# A nanobody against a DUF934 domain-containing protein

The surface this nanobody covers on its target, a DUF934 domain-containing protein, is made of helices and their adjoining loops. It is chemically mixed, with leucine, valine and tyrosine lying among arginines, glycines and a few acidic residues.

Target sequence: MNNLIRLRDGVAEVCRDDPWQLLRELPDALPPGPLLLPLAAWLERRGEAGAAAPWLAPDDEVEALLPHFAELPLIAVDFPSFRDGRGYSLAYLLRVRLGWSGELRAVGDVLRDQLSHMRQCGFDAFAVREDKNVEDALKGLAGLSVLYGRSAIEPRPLFRRR

Starting nanobody: QVQLVETGGGLVQPGGSLRLSCTASGFTLRDYPTRWVRQAPGKGLEWLSGIIANSDTTTYADSVKGRFTISRDNAKNTLYLQMNSLQPDDTAVYFCAARLVNLDPFGGILGYRDYWGQGTQVTVSS

Modelled complex:
């Protein structure tokens, strides 16, 4: 995807080699992956392509993904308009109620002025609208700190988490 | 201080049953997403089952659906995994885990921390 910003260790960076292709309308034959598919299509057709991950429409029920968390490479949430607030609620549910720990990507009508609030709701990747300058949008995340690095000791086992 | 302690593991014959318990201290289990995860010898982590924060909604991996049942006793602050029809490939260390989320005064996510128990060994063998 173009114009992608990702948070890595609390630092916002432009990602210039993201391989994911967002499909809003599905052709009869899926292109080679990796693909972002609508939730219903991901649940039904994810085996028809290479790597695949879901994107959530504002009205999608996020609980449908919980059994699949171990296999998901990322979850994307669509913002059909920058004025649509439902995607923030989905992200909050995924992080706080369901415990999603992988990449959470905002897609669609994503602009500089939303990025700080998106991060606060749990997004850690931002596909900024293609007509915008991504380096300018990165300033919307200026002042990210090491606050997350001040958390207490994490007592998890040695093996990796997804 | 936050702590999770698993008990109830052991040796069981194929087809047998075990009930794992995970007692939490330092936080209220119901308030946070909680889950059971296992690691078989030489394999990665496998998520088995979870309960959504502030809900009774449960979910299961396909590999254990119909055989395992997750539950939570809020009065005892304890998470359970009832395991039935155990087979040798269920042999693993079983962990409970919770994600505690730090919020600012306006409800924004400042960060999160996963807490894990030390695990309990389940061995299915004749």
């Amino acid at each position: 995807m173009n114009n992608l910003i990702r948070l890595r260790d609390g630092v916002a960076e432009v990602c210039r080699d993201d391989p994911w292709q967002l499909l809003r309308e599905l052709p009869d034959a899926l292109p080679p992956g990796p693909l972002l598919l609508p939730l219903a299509a991901w649940l039904e057709r994810r085996g028809e392509a290479g790597a695949a991950a879901p994107w959530l429409a504002p009205d999608d029920e996020v609980e449908a993904l919980l059994p699949h968390f171990a296999e998901l490479p990322l979850i994307a949430v669509d913002f059909p308009s920058f004025r649509d607030g439902r995607g923030y609620s989905l992200a909050y549910l995924l992080r706080v109620r369901l415990g999603w720990s992988g990449e959470l990507r905002a897609v669609g009508d994503v602009l500089r002025d939303q990025l700080s609030h998106m991060r606060q709701c749990g997004f850690d990747a931002f596909a900024v609208r293609e007509d915008k300058n991504v380096e300018d949008a990165l300033k919307g995340l200026a002042g990210l700190s090491v606050l997350y690095g001040r958390s207490a000791i994490e007592p998890r086992p040695l093996f990796r988490r997804r | 201080q936050v702590q999770l302690v698993e008990t109830g593991g052991g040796l069981v014959q194929p087809g047998g049953s075990l009930r794992l318990s995970c007692t939490a201290s330092g936080f209220t289990l119901r308030d946070y997403p909680t889950r059971w995860v296992r690691q078989a010898p030489g394999k990665g982590l496998e998520w088995l089952s979870g309960i959504i924060a502030n809900s009774d909604t449960t979910t299961y991996a396909d590999s254990v659906k119909g055989r395992f049942t997750i539950s939570r006793d809020n009065a005892k602050n304890t998470l359970y995994l009832q395991m039935n029809s155990l087979q040798p490939d269920d042999t693993a260390v079983y962990f409970c885990a919770a994600r505690l989320v730090n919020l600012d005064p306006f409800g924004g996510i400042l960060g999160y921390r996963d807490y894990w128990g030390q695990g309990t060994q389940v061995t299915v063998s004749s």

All structures here are predicted, and every verdict on binding is computed from their interfaces rather than measured. Numbering is sequential along each chain and follows no antibody scheme. Each mutant is made from the current lead and compared with it. The first lead is the starting nanobody, which the model cannot place reliably on the target.

## CDR3 positions 99 and 110

Per the model, binding after R to E at position 99 moves downward. The replacement reverses a charge in CDR3, but neither version has a trustworthy pose, so there are no contacts to explain the loss. Arginine stays.

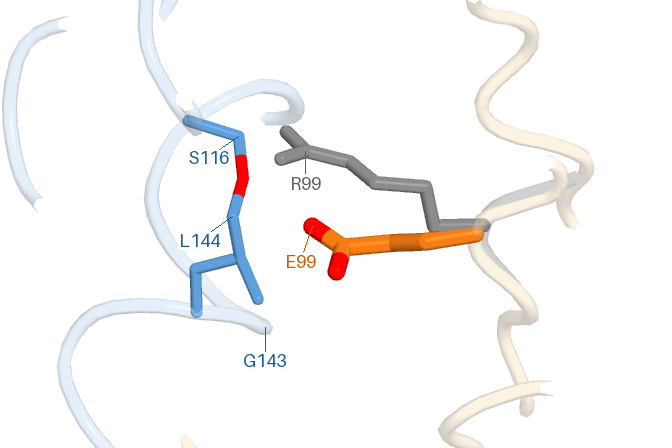
R to E at position 99, with the old binder laid onto the new pose, the old side chain in gray, the new one in orange, and target S116, G143 and L144 in blue. These views use one predicted model apiece and draw its polar contacts as dashes; the text follows the consensus of the predictions, so the two can differ.

What L to W at position 110 does, basically, is boost predicted binding. The nanobody now settles into a credible pose, with the tryptophan lying against target R95 and G122. A broad indole can cover an arginine side chain and the exposed backbone of a glycine, which may give the loop a foothold. This mutant becomes the current lead.

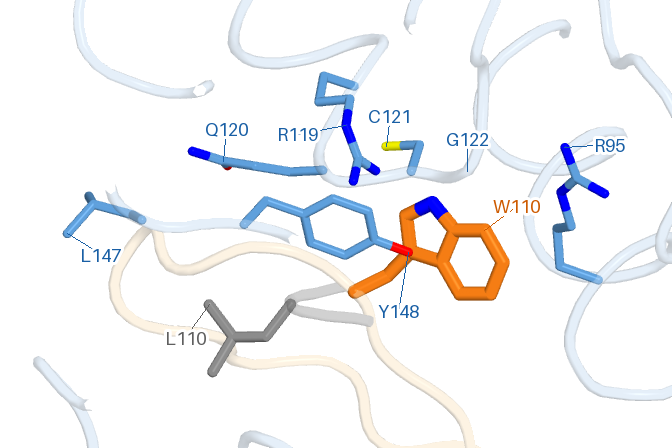
L to W at position 110, with target R95, R119, Q120, C121 and G122.

The predicted effect of R to H at position 99 on binding is a large improvement. The arginine only grazes target G99, W100 and S101, whereas the histidine hydrogen-bonds to the backbone of target R95 and G99 and rests against G99 and S101. A compact ring that can donate or accept hydrogen bonds probably suits this backbone better than the flexible, charged arginine or glutamate.

The pose shifts too. Binder P33 now meets target R97, while binder I109 and the backbone of G107 both engage target Y92. In exchange, binder L103 leaves target Y92 and V96, and binder W110 leaves target R95. The histidine is carried forward.

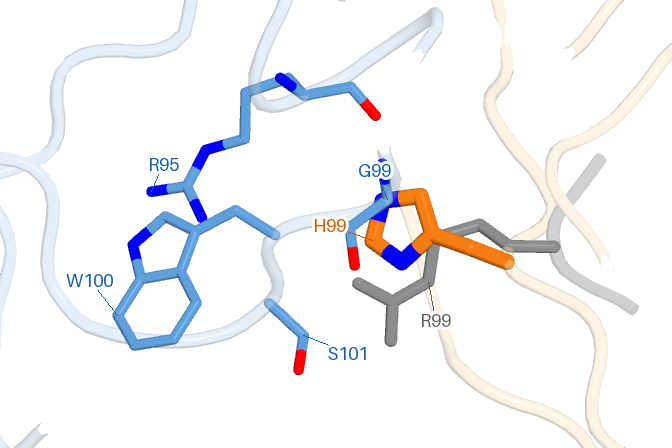
R to H at position 99, with target R95, G99, W100 and S101.

## CDR1 and CDR2

After Y to F at position 32 and N to D at position 54, modelled binding moves neither up nor down. In CDR1, the tyrosine has no steady partner, while the phenylalanine, in a shifted pose, lies against target R160. In CDR2, the asparagine just brushes target R97, while the aspartate forms salt bridges with R97, R160 and R162. Exposed salt bridges often barely repay the cost of shedding water, which may be why the pair gains nothing. Neither replacement is kept.

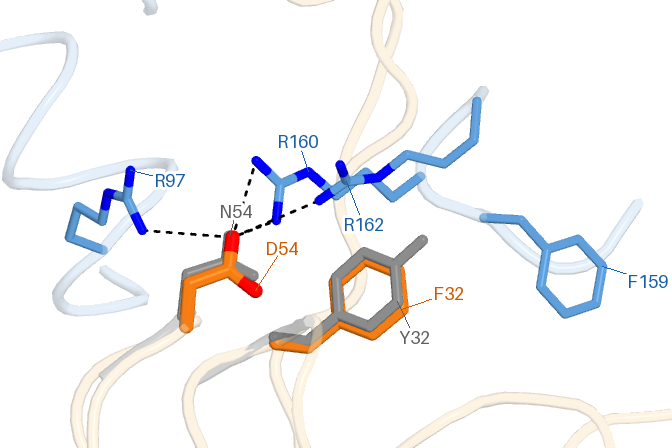
Y to F at position 32 and N to D at position 54, with target R97, F159, R160 and R162.

What F to Y at position 27 does is reduce predicted binding. Neither ring makes lasting contact with the target, so the interface offers no explanation. This residue commonly supports the fold of CDR1, and an added hydroxyl might disturb that. Phenylalanine stays.

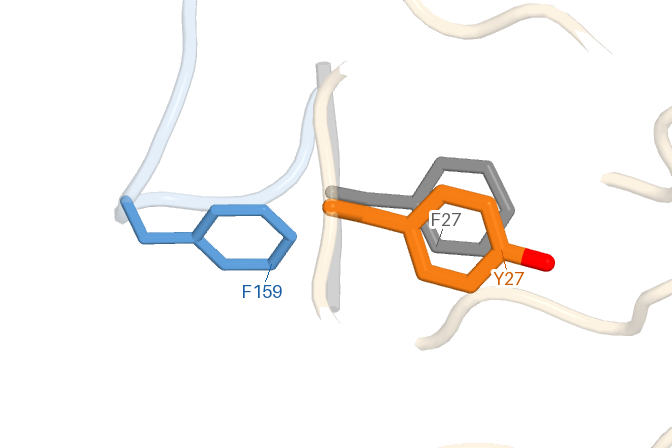
F to Y at position 27, with target F159.

The effect of T to L at position 59 on computed binding is neutral. Both side chains sit against target L66, although the pose shifts. Threonine seems to supply enough nonpolar surface for this CDR2 contact already, and the current lead keeps it.

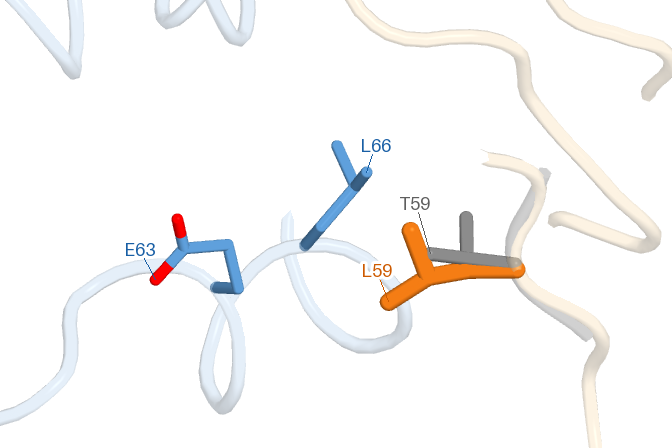
T to L at position 59, with target E63 and L66.

## The middle of CDR3

Per the model, G to T at position 108 leaves binding about level. The threonine makes a fuller contact with target Q120 than the glycine does, but the neighbouring binder G107 loses its backbone hydrogen bond to target Y92. The gain and loss plausibly cancel, and glycine stays.

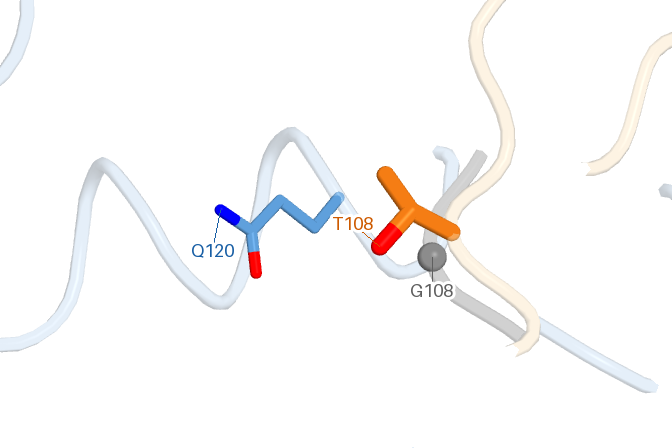
G to T at position 108, with target Q120.

Together, W to L at position 110 and G to D at position 111 boost predicted binding. By now the tryptophan only skims target R119 and Y148, and the restored leucine is similarly light on R119, L147 and Y148. The glycine has no steady partner, and the aspartate just reaches target I153.

The clearer change is next door, where binder Y112 gains a hydrogen bond to target D124 as the pose shifts. The benefit may therefore come from reseating the loop, though neither replacement can be credited alone. Both go into the current lead.

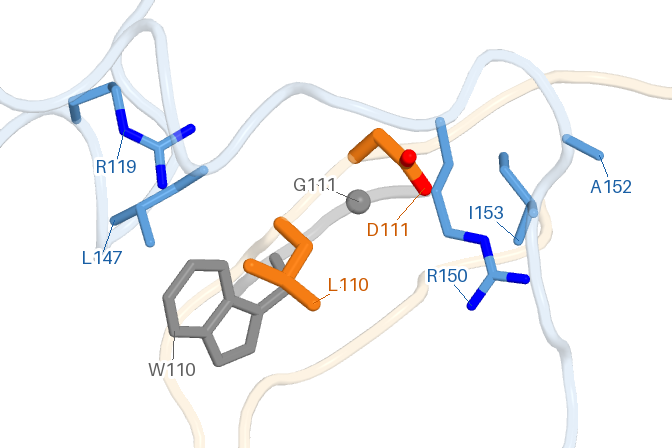
W to L at position 110 and G to D at position 111, with target R119, L147, R150 and I153.

The effect of N to D at position 102 with I to Y at position 109 is a large reduction in predicted binding. Position 102 merely trades a glancing contact with target E154 for others with L158 and F159. The isoleucine, however, nestles among target Y92, R95, V96 and C121, with its backbone hydrogen-bonded to R119 and Q120. The tyrosine only lies against R119 and Q120.

In the shifted pose, binder L110 takes over much of the vacated pocket, but the bonds from binder G107 to target Y92 and binder Y112 to target D124 are lost. Tyrosine is probably too bulky for the pocket, although the aspartate may share the blame. The pair is dropped.

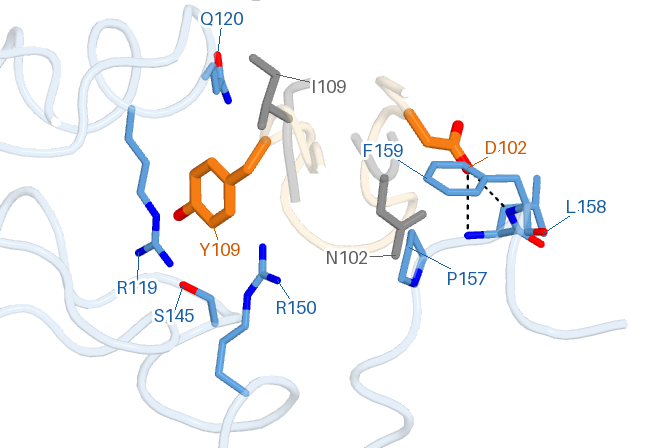
N to D at position 102 and I to Y at position 109, with target R119, Q120, L158 and F159.

## The patch around target R97 and L98

Modelled binding after P to E at position 33 and I to Q at position 52 moves sharply downward. In the current lead, both residues cover target R97 and L98, and the proline also meets G99. The mutant docks differently, with the glutamate salt-bridged to target K132 and the glutamine grazing D136. Putting two polar side chains on a largely nonpolar contact likely undoes it, though their separate effects are unknown. Neither is kept.

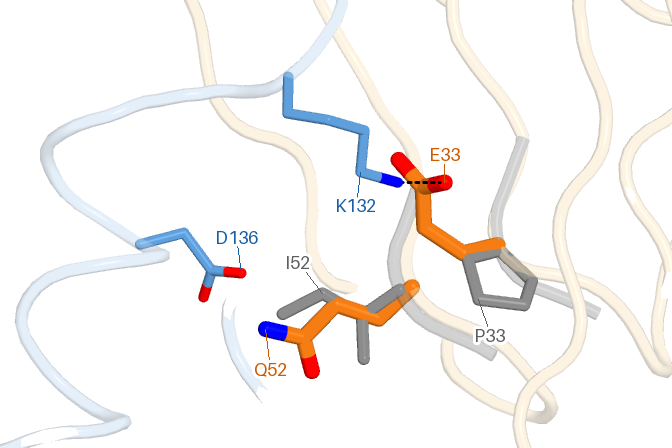
P to E at position 33 and I to Q at position 52, with the old binder laid onto the new pose beside target K132 and D136.

## Along CDR3 and across to CDR2

What R to F at position 113 does is lower predicted binding. The pose shifts, but neither side chain holds a steady contact with the target, so the cause is unclear. Arginine stays.

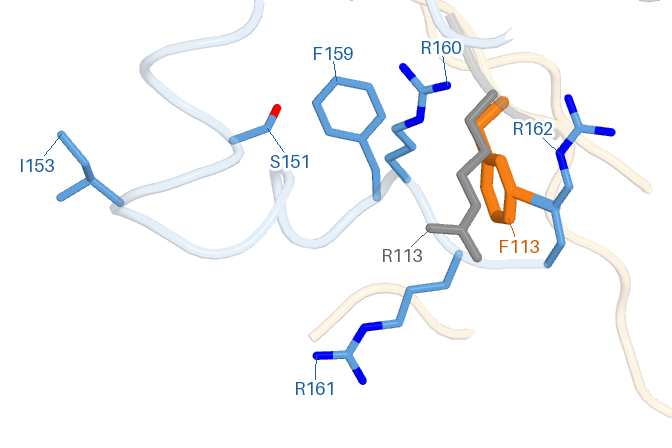
R to F at position 113, with target S151, I153, F159 and R160.

The effect of H to E at position 99 on computed binding is a large reduction. The histidine's hydrogen bonds to the backbone of target R95 and G99 go with it, and the model no longer finds a reliable pose. A carboxylate cannot donate hydrogen bonds or offer a ring for packing, which may be why glutamate fares poorly here again. Histidine stays.

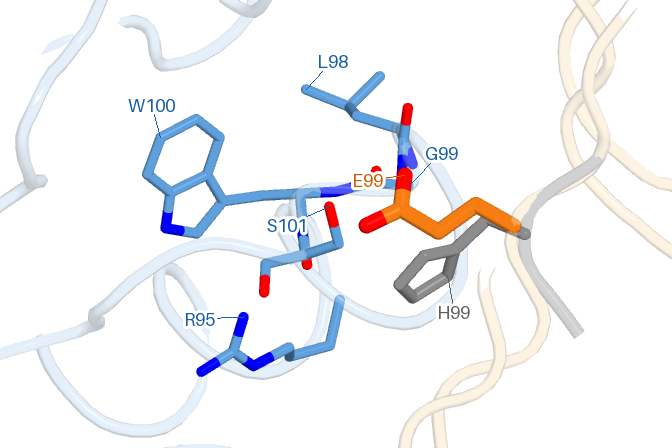
H to E at position 99, with the mutant laid onto the earlier design's pose beside target R95, G99, W100 and S101.

Per the model, binding after D to S at position 111 hardly moves. A faint contact with target I153 becomes an equally faint one with P155. As the pose shifts, binder Y112 loses its bond to target D124 while binder R113 gains a salt bridge to target E154, perhaps an even trade. The aspartate is retained, though its charge appears dispensable.

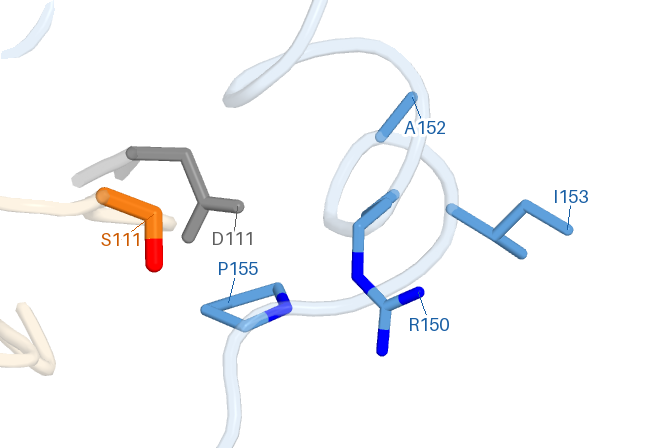
D to S at position 111, with target R150, A152, I153 and P155.

Combining T to W at position 59 with I to F at position 109 reduces predicted binding. The tryptophan keeps the threonine's contact with target L66 and adds E63. The phenylalanine meets target R95 and G122 and preserves the backbone bond to Q120, but lacks the isoleucine's contacts with Y92, V96, R119 and C121.

With the shift in pose, binder H99 and Y112 gain hydrogen bonds to target S101, but Y112 lets go of target R95 and D124. This again suggests that an aromatic ring fits the pocket poorly, although the tryptophan could contribute. Both replacements are dropped.

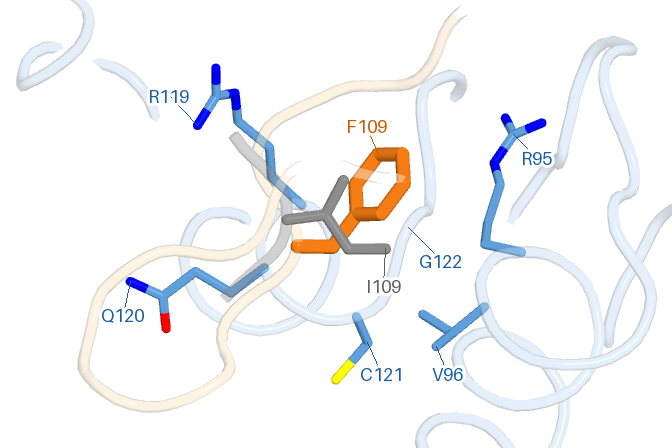
I to F at position 109, with the old binder laid onto the new pose beside target R95, V96, Q120, C121 and G122.

The effect of D to Q at position 111 with R to Y at position 113 is a reduction in modelled binding. The old residues have little or no hold on the target, whereas the glutamine lies against target R150 and the tyrosine against I153. The shifted pose also brings binder W116 onto target P157, but breaks the bond from binder Y112 to target D124. The added peripheral packing apparently fails to compensate, and the current lead stands.

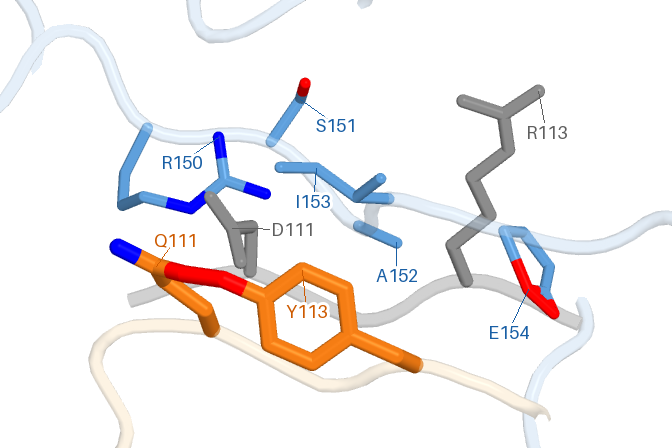
D to Q at position 111 and R to Y at position 113, with target R150, S151, I153 and E154.

## The whole interface

The best design is: QVQLVETGGGLVQPGGSLRLSCTASGFTLRDYPTRWVRQAPGKGLEWLSGIIANSDTTTYADSVKGRFTISRDNAKNTLYLQMNSLQPDDTAVYFCAAHLVNLDPFGGILDYRDYWGQGTQVTVSS

It has a confidently modelled interface and is predicted to bind far better than the start. Because position 110 returns to leucine, it differs only by R to H at position 99 and G to D at position 111.

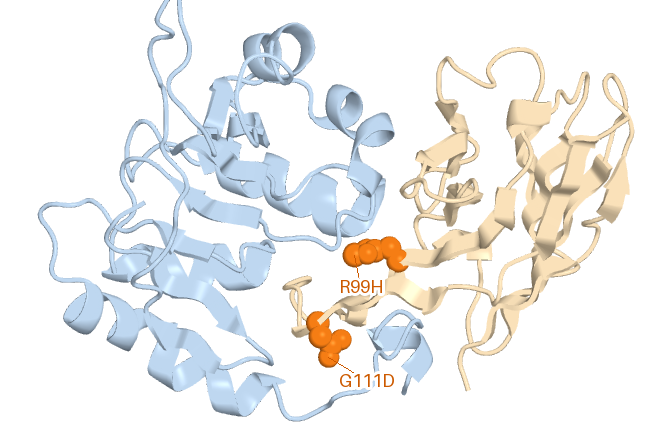
The final complex, with the target in pale blue, the binder in pale orange and the side chains that differ from the start as orange spheres.

Above all, the predictions favor histidine at binder position 99, bonded to the backbone of target R95 and G99. They also favor a branched aliphatic residue such as isoleucine at 109, in the pocket of target Y92, R95, V96 and C121, and nonpolar residues at 33 and 52 over target R97 and L98, though that evidence comes from paired replacements.

Several supporting contacts are never tested directly. Binder Y112 bonds to target R95 and D124, binder D114 to target S101, and the backbone of binder A53 to target R97. Binder V101 covers target V96, and binder framework W47 covers target L66 and P67.

The model tolerates leucine at binder position 59, threonine at 108 and serine at 111. It disfavors glutamate at 99, tyrosine at 27, the polar pair at 33 and 52, and the mutants carrying aromatic rings at 109 or 113. New contacts at the rim bring little predicted benefit, so the central fit is the thing to protect.